A Designed Minibinder Against an Acetyltransferase Family Protein

The surface covered by this 63-residue minibinder has two parts: a strand close to the target's N-terminus, and a helix with acidic side chains near its end. The target is an acetyltransferase family protein from Eubacteriales, and the sequence shown may be a single domain of it. Every structure, contact and binding effect described here is a reasonable guess from structure prediction, not a laboratory measurement.

Target sequence: MIKFCNSKDLDVDKVKDFYCNYATWKVPSKYEDWAKIIKKSSSIITCWDNNSLIGIARSLSDEVRWATIIDVLVHPKYRGKGIGSNIIESLLEQPEMYVRTIYLATPDKEDFYNKLGFKTANGHCSYMIKVKNDIEDNYILPVN

Starting binder sequence: MIEIDKSKLYEIKDGDEYIRAKRKDDGTYLVRKYQPDKNDPKITIYVGLGKKITEEELKKLLE

Co-folded model of the target and the binder:
Amino acid sequence: MIKFCNSKDLDVDKVKDFYCNYATWKVPSKYEDWAKIIKKSSSIITCWDNNSLIGIARSLSDEVRWATIIDVLVHPKYRGKGIGSNIIESLLEQPEMYVRTIYLATPDKEDFYNKLGFKTANGHCSYMIKVKNDIEDNYILPVN
Amino acid sequence: MIEIDKSKLYEIKDGDEYIRAKRKDDGTYLVRKYQPDKNDPKITIYVGLGKKITEEELKKLLE
């Protein structure tokens, strides 16, 4: 049975292990880092197949003007089933997401987010990044 | 005939099950079963993937 939940009362090891096994980007590997990420997130949506975590996304919001969606991940064997869109729809319903503008970055999923009401910000602004190499060097890049 | 407020999130009780309907950009509605948490009213659990329905179908559910 597939369930979507907005509780942040989460087993930190399950969240950590899910990202560390399936993310296609570098993630922290320490328990305490994931405990802090969960605590500092404004909202988190989790998706479960019975007791197995199969999808997650989180947001950071000032609850007035700006929010971002980050760390969207669906288990590889559960992709293409509408789980990603349900997670994002549920996240957008959270009171913390009632802000003027919601931002996200995606390497190659523009069409997916367009169907959810996002548009590309081309011509309005640029995203600029600064990477702290000593922090990134302690992250892992999960394989498969 | 029920008039649909396009800005409203509709909540419907069906026995022990709660149903939410939310309008999408294309004018259809995503209908999901959910269970509010008894201890914390801010916690919700959606059960299943939901169903996309038309506005006319939503009006029938609200009757």
């Amino acid at each position: 049975m597939i369930k979507f939940c907005n509780s942040k009362d989460l087993d930190v090891d399950k969240v950590k292990d899910f990202y560390c096994n399936y993310a296609t980007w570098k993630v922290p590997s320490k328990y305490e880092d994931w405990a802090k990420i969960i605590k500092k997130s404004s909202s988190i949506i989790t998706c479960w197949d019975n007791n197995s975590l199969i999808g997650i996304a989180r947001s950071l919001s000032d609850e007035v003007r700006w929010a971002t969606i980050i760390d969207v991940l669906v288990h590889p064997k559960y992709r293409g089933k509408g789980i990603g869109s349900n997670i994002i729809e549920s996240l957008l319903e959270q009171p913390e997401m009632y802000v003027r503008t919601i931002y996200l970055a995606t390497p190659d999923k523009e069409d997916f987010y367009n169907k959810l009401g996002f548009k590309t910000a081309n011509g309005h602004c640029s995203y600029m990044i600064k990477v702290k190499n000593d922090i990134e060097d302690n992250y892992i890049l999960p394989v498969n | 005939m029920i008039e649909i407020d396009k800005s409203k999130l509709y909540e419907i009780k069906d026995g022990d099950e709660y149903i939410r309907a939310k309008r999408k950009d294309d004018g259809t509605y995503l209908v999901r079963k959910y269970q509010p948490d008894k201890n914390d009213p801010k916690i919700t659990i959606y059960v299943g993937l939901g169903k996309k329905i038309t506005e006319e179908e939503l009006k029938k559910l609200l009757e």

In the starting model, the binder's fourth strand ran beside the target's N-terminal strand. Binder Thr44, Tyr46 and Gly48 exchanged backbone hydrogen bonds with target Asn6, Phe4 and Ile2. Tyr46 also hydrogen-bonded to target Glu93. Binder Lys22, Lys24 and Arg32 faced the acidic helix, forming salt bridges with target Glu89 or Glu93. Binder Leu49, in the loop after the strand, lay against target Phe4 and Ile83.

1. The first variant carried Lys22Arg/Ile45Thr/Leu49Phe. The three substitutions were predicted to render the binder more potent at binding the target, and the variant became the incumbent. Arg22 kept its predecessor's salt bridge with target Glu89 and its contact with Glu93. Thr45 still touched target Lys3 but lost Cys5. In the loop, Phe49 gave up a backbone hydrogen bond to target Asn86 and gained contacts with Ile2 and Gly82. The larger aromatic ring at 49 may have helped, but the three changes were not separated.

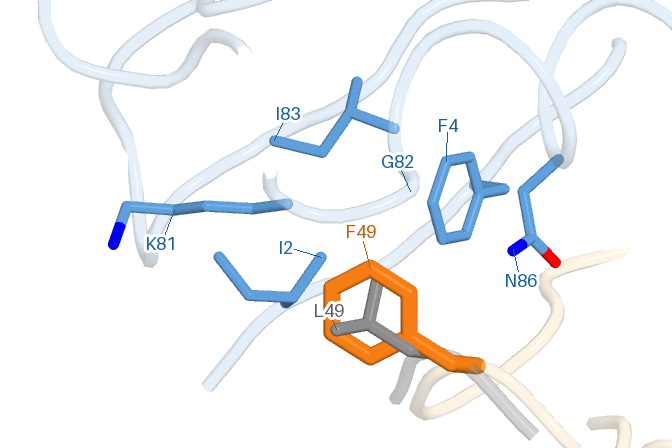
Leu49Phe in close-up, with the old side chain in gray, the new one in orange and target residues Ile2, Phe4, Lys81, Gly82, Ile83 and Asn86 in blue. Throughout, dashed lines are the polar contacts of just the one model drawn; the text follows the consensus of the predictions, so the two can differ.

2. The next variant changed one residue of the fourth strand, Thr44Ile. When it was introduced, the modelled complex with the target was no different, so the incumbent stayed. Both hydrogen bonds between residue 44 and target Asn6 persisted. They involve the binder's backbone, which probably explains why the side chain mattered little. Binder Tyr46 lost its packing against target Glu93, with no clear cost.

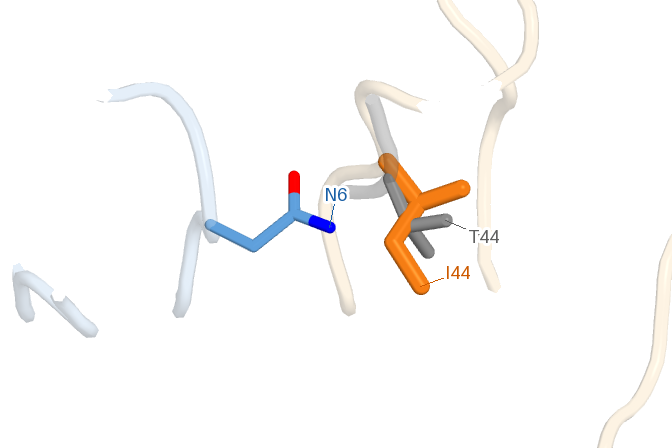
Thr44Ile beside target residue Asn6.

3. This variant combined Tyr46Phe/Gly48Asp/Phe49Tyr, at the end of the fourth strand and in the loop beyond it. Together they likely disfavor complex formation, and by a large margin; the incumbent was kept. In the incumbent, Tyr46 hydrogen-bonded to target Glu93, Gly48 paired with Ile2 through its backbone, and Phe49 packed on Ile2, Phe4, Gly82 and Ile83. The variant had no reliable predicted placement, so its contacts cannot be compared. Phe46 lacks the hydroxyl group of tyrosine, which may be part of the reason.

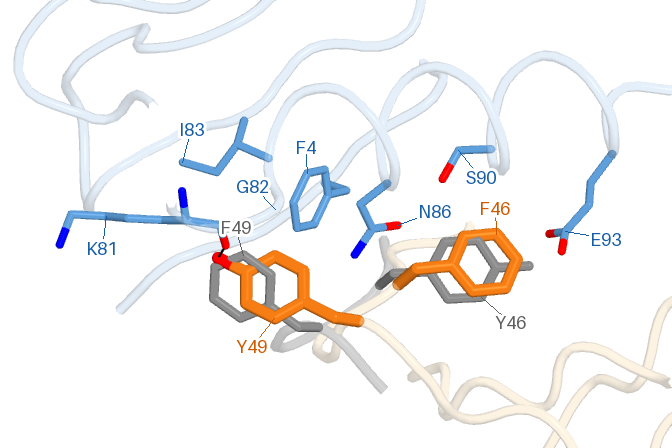
Phe49Tyr and Tyr46Phe, with target residues Phe4, Lys81, Gly82, Ile83, Asn86, Ser90 and Glu93.

4. Here Thr44Ile returned, joined by Asp25Asn in a loop and Val47Leu in the fourth strand. With Asp25Asn/Thr44Ile/Val47Leu in place, predicted binding to the target was stronger than for the incumbent, and this variant replaced it. Ile44 again kept the backbone bonds to target Asn6. Leu47 shifted its packing from target Met1 to Lys3, while Asn25 made only slight contact around target residues 114 to 117. Since Thr44Ile had made no difference alone, the gain probably depended on one or both of its partners, though the contacts do not say which.

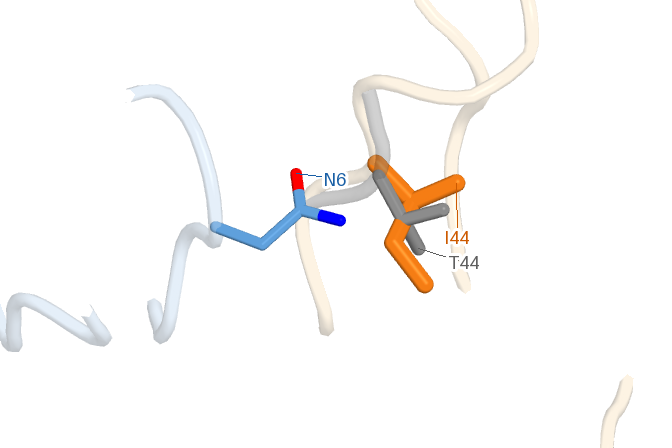
Thr44Ile beside target residue Asn6.

5. The next variant carried Ile43Val/Leu47Phe/Phe49Tyr. When these were modeled, the complex with the target was destabilized, and the incumbent remained. Val43 still packed on target Ser7, and Phe47 touched Met1 as well as Lys3. Tyr49 lost target Phe4 and Gly82 while gaining Lys81. Elsewhere, binder Arg20 lost a salt bridge with target Glu93. That lost charge pairing may have contributed, but no single substitution can be blamed.

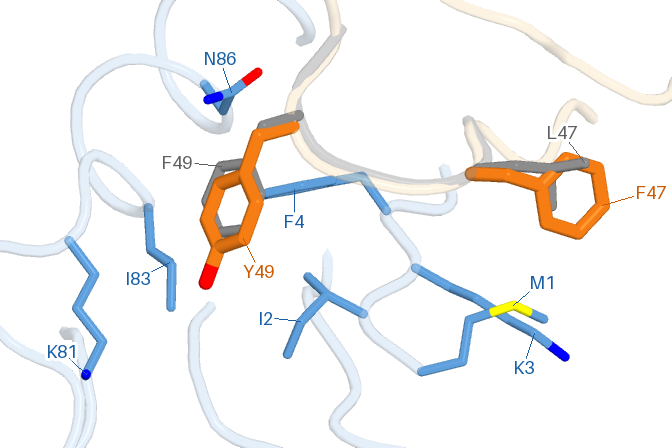
Phe49Tyr and Leu47Phe, with target residues Met1, Ile2, Lys3, Phe4, Lys81, Ile83 and Asn86.

6. Arg22Leu/Ile43Pro/Tyr46His altered the second strand, a loop and the fourth strand. Our model estimated that this combination greatly diminished binding, leaving the incumbent in place. Before the change, Arg22 lay against target Glu93, Ile43 against Ser7, and Tyr46 both packed on Phe4 and hydrogen-bonded to Glu93. No trustworthy arrangement of the variant emerged, so the new contacts are unknown. Replacing a positive arginine with neutral leucine near an acidic residue was plausibly one of the costs.

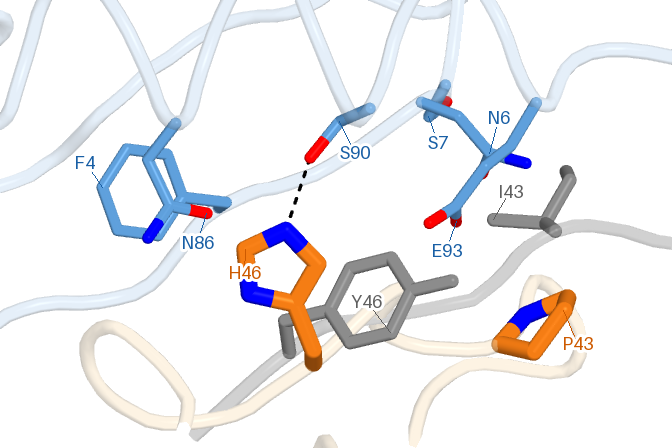
Tyr46His and Ile43Pro, with target residues Phe4, Asn6, Ser7, Asn86, Ser90 and Glu93.

7. A single substitution, Tyr46Leu, tested the fourth strand again. It was predicted to render the binder less potent at binding the target, and the incumbent stood. Leu46 preserved both the backbone pairing with target Phe4 and the packing on it. What disappeared was the hydrogen bond to target Glu93, along with the salt bridge between binder Arg32 and that same glutamate. Leucine's side chain is nonpolar and cannot hydrogen-bond, which probably accounts for at least part of the loss.

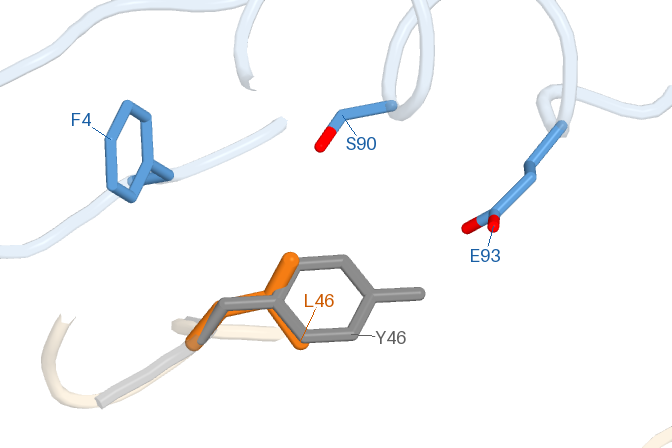
Tyr46Leu, with target residues Phe4, Ser90 and Glu93.

8. Arg20Gln, in the binder's second strand, was also tried alone. When it was introduced, the predicted complex with the target was weaker, and the incumbent was retained. Arg20 had formed a salt bridge with target Glu93; Gln20 made no steady contact. Binder Tyr46 also lost its hydrogen bond to Glu93, and Phe49 its contact with Gly82. Glutamine is polar but uncharged, so it cannot replace the salt bridge, the likeliest reason for the decline.

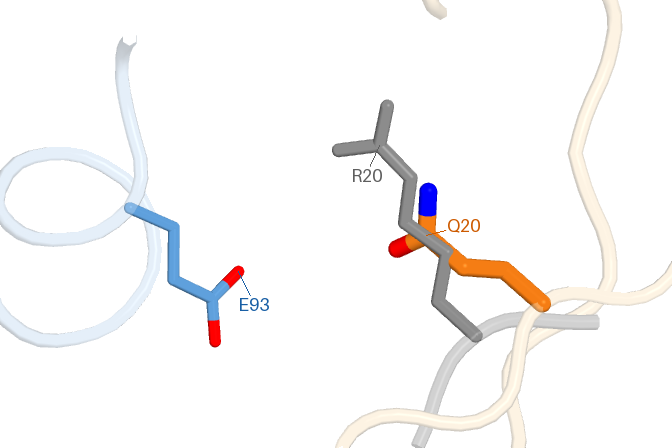
Arg20Gln beside target residue Glu93.

9. The next variant combined Arg22Pro/Leu47Met/Phe49Tyr. These substitutions likely disfavor complex formation, and the incumbent was not replaced. Pro22 still packed on target Glu93, Met47 still packed on Lys3, and Tyr49 lost only Gly82. The charged contacts changed more: binder Arg20 lost its salt bridge with Glu93, while Lys24 exchanged Glu89 for Glu93. Weaker charge pairing with the helix may explain the result, but the substitutions were not tested separately.

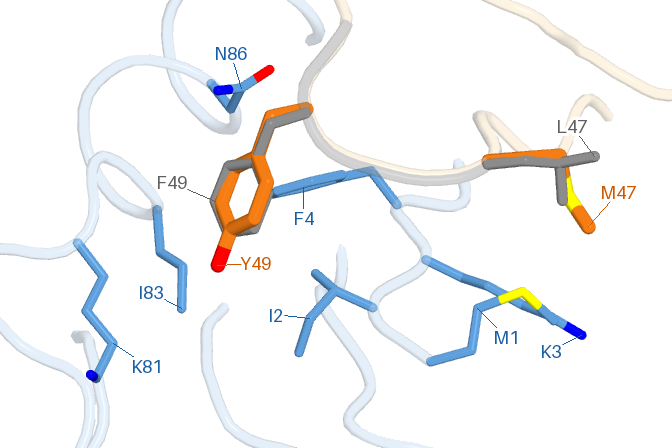
Phe49Tyr and Leu47Met, with target residues Met1, Ile2, Lys3, Phe4, Lys81, Ile83 and Asn86.

10. Ile43Val/Tyr46His/Phe49Leu came next. With all three in place, binding to the target was predicted to be far weaker than for the incumbent, which carried on. Val43 kept its contact with target Ser7. His46 held the backbone pairing with target Phe4 but lost both its packing there and the hydrogen bond to Glu93. Leu49 regained a backbone hydrogen bond to Asn86 yet gave up Ile2 and Gly82. Loss of aromatic packing at 49 may have contributed, alongside the changes at 46.

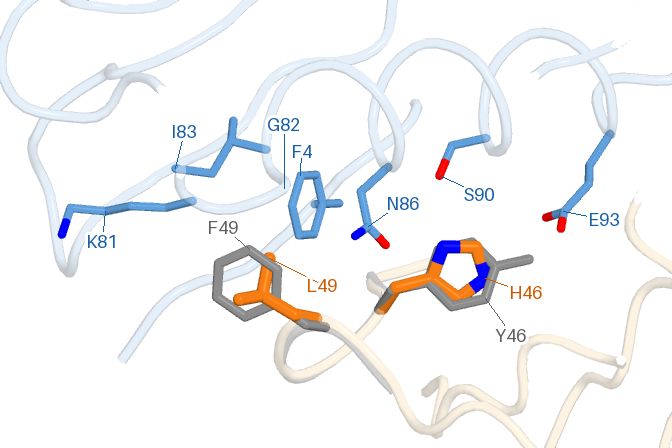
Phe49Leu and Tyr46His, with target residues Phe4, Lys81, Gly82, Ile83, Asn86, Ser90 and Glu93.

11. This variant carried Arg32Gln/Lys42Glu/Ile44Met. When it was modeled, the complex with the target was strongly destabilized, and the incumbent was unchanged. Glu42 and Met44 retained their backbone hydrogen bonds to target Asn6. Arg32, in the third strand, had hydrogen-bonded to target Asn86 and Ser90 and formed a salt bridge with Glu93; Gln32 made only glancing contact with Asn86. Tyr46 also lost its bond to Glu93. The missing positive charge at 32 is a likely contributor.

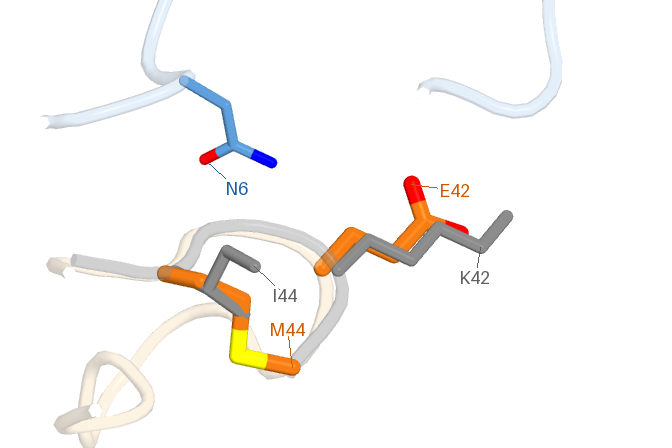
Ile44Met and Lys42Glu beside target residue Asn6.

12. Arg20Lys/Arg32Ile/Ile43Tyr changed two arginines facing the helix and one loop residue. Our model estimated that the set severely diminished binding, so the incumbent held its place. Both arginines had formed salt bridges with target Glu93, and Ile43 had packed on Ser7. The variant's position on the target could not be predicted reliably. Lys20 keeps a positive charge but Ile32 does not, so the loss at 32 is one plausible cause.

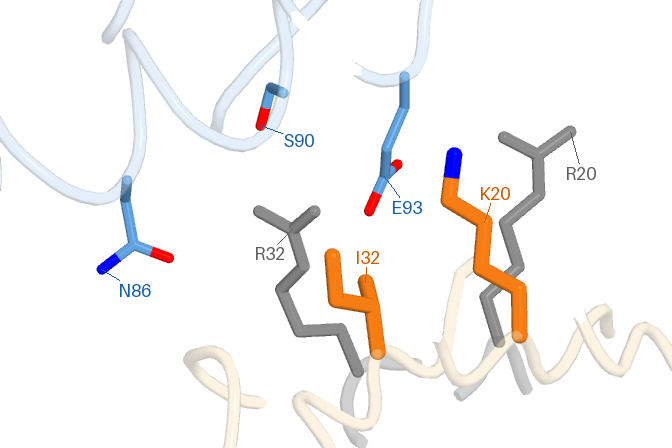
Arg32Ile and Arg20Lys, laid onto the earlier design's pose, with target residues Asn86, Ser90 and Glu93.

13. The next variant combined Arg32Glu/Lys42Arg/Ile44Pro. It was predicted to be much less potent at binding the target, and the incumbent remained. Arg32 had paired with target Glu93, while Lys42 and Ile44 had met Asn6 through their backbones. Again the model gave no dependable placement from which to read new contacts. Glu32 would bring a negative charge toward an already acidic patch, and repulsion there is a reasonable partial explanation.

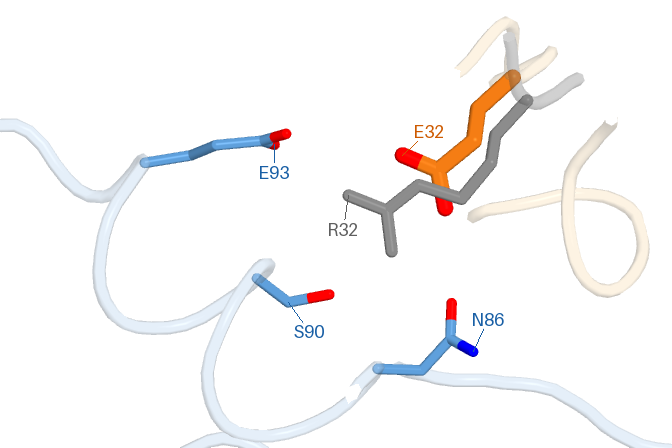
Arg32Glu, laid onto the earlier design's pose, with target residues Asn86, Ser90 and Glu93.

14. Leu30Phe was a lone substitution in the third strand. When it was introduced, the predicted complex with the target was tighter, and the variant became the new incumbent. Leu30 had made only faint contact with target Asn86 and Glu89, whereas Phe30 packed on Glu89. Around it, binder Arg22 gained a hydrogen bond to the backbone of Glu89, Tyr46 one to Gln94, and Gly50 a backbone hydrogen bond to Asn86. Phenylalanine's greater size probably helped it fill this spot.

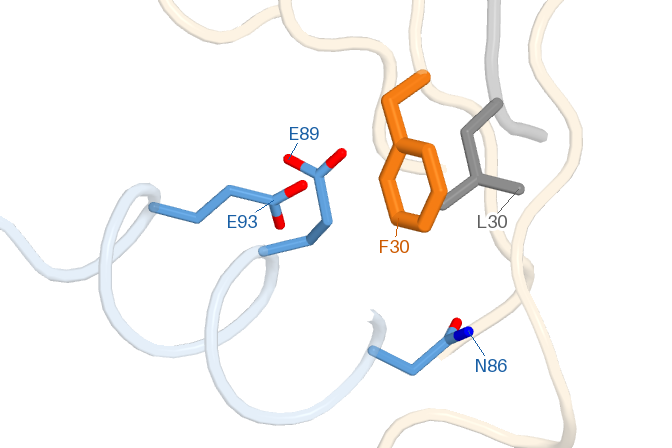
Leu30Phe, with target residues Asn86, Glu89 and Glu93.

15. Arg22Phe tested the second strand by itself. The substitution likely disfavors complex formation, to a large degree, and the incumbent was kept. Arg22 had formed salt bridges with target Glu89 and Glu93, plus the hydrogen bond to the backbone of Glu89. Phe22 retained only the packing on Glu93. An uncharged ring cannot replace those salt bridges, which is probably why the prediction fell so far.

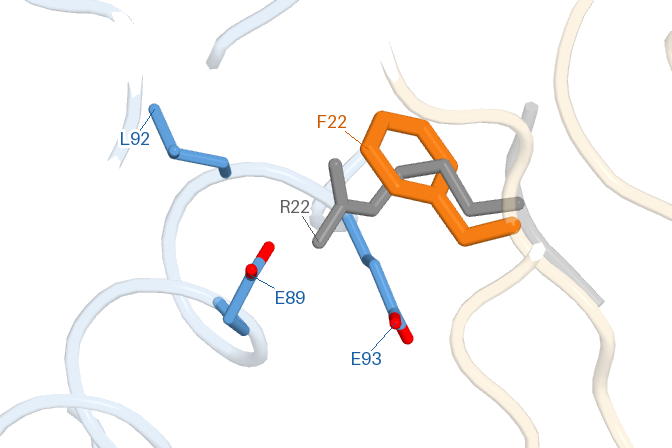
Arg22Phe, with target residues Glu89, Leu92 and Glu93.

16. Arg32Leu isolated the third-strand arginine. With it in place, predicted binding to the target was far weaker than for the incumbent, which was therefore retained. Leu32 packed on target Glu93 but lost the salt bridge with it and the hydrogen bond to Ser90. Binder Arg22 lost its bond to the backbone of Glu89, and Tyr46 its bond to Glu93, although Ile44 gained packing on Asn6. The removal of a positive charge facing Glu93 is the likeliest cause.

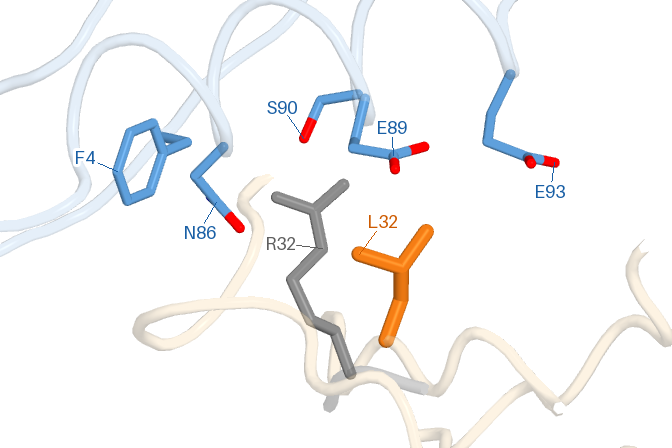
Arg32Leu, with target residues Phe4, Asn86, Glu89, Ser90 and Glu93.

The best design overall was thus the variant that introduced Leu30Phe. Relative to the start it carries Lys22Arg/Asp25Asn/Leu30Phe/Thr44Ile/Ile45Thr/Val47Leu/Leu49Phe, and it is predicted to bind far more strongly.

Final binder sequence: MIEIDKSKLYEIKDGDEYIRARRKNDGTYFVRKYQPDKNDPKIITYLGFGKKITEEELKKLLE

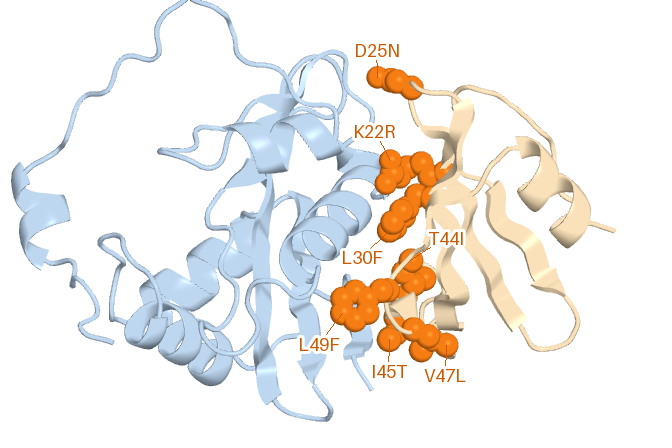
The whole final complex, with the target in pale blue, the binder in pale orange, and side chains that differ from the start as orange spheres.

What this target wants from a binder, as far as the predictions show, is positive charge facing its acidic helix. Arg22 and Arg32 are the clearest cases: replacing either one alone with a nonpolar residue was predicted to be very costly, and every group of substitutions that removed either one also fared worse. Arg20 appears to matter too, since glutamine alone weakened the predicted complex. Lysine there was tried only in a losing group, so its own effect is unknown.

Position 46 favors tyrosine, which combines packing on target Phe4 with hydrogen bonding to the helix. Leucine alone was worse, and phenylalanine and histidine appeared only in groups that did much worse. Position 30 favors phenylalanine over leucine, a preference seen in isolation.

Phenylalanine looks suitable at position 49, but with less certainty: it arrived in an improving group, and tyrosine and leucine later appeared only in losing ones. The fourth strand should keep its backbone pairing with the target's N-terminal strand. At position 44, threonine and isoleucine were predicted to be equivalent, so that side chain seems less critical.

The predictions therefore favor keeping the arginines and Tyr46, placing aromatic bulk at 30 and probably 49, and avoiding neutral or negative replacements opposite Glu89 and Glu93. Roles for the side chains at 25, 42, 43, 45, 47 and 48 remain unresolved, because they changed only alongside others.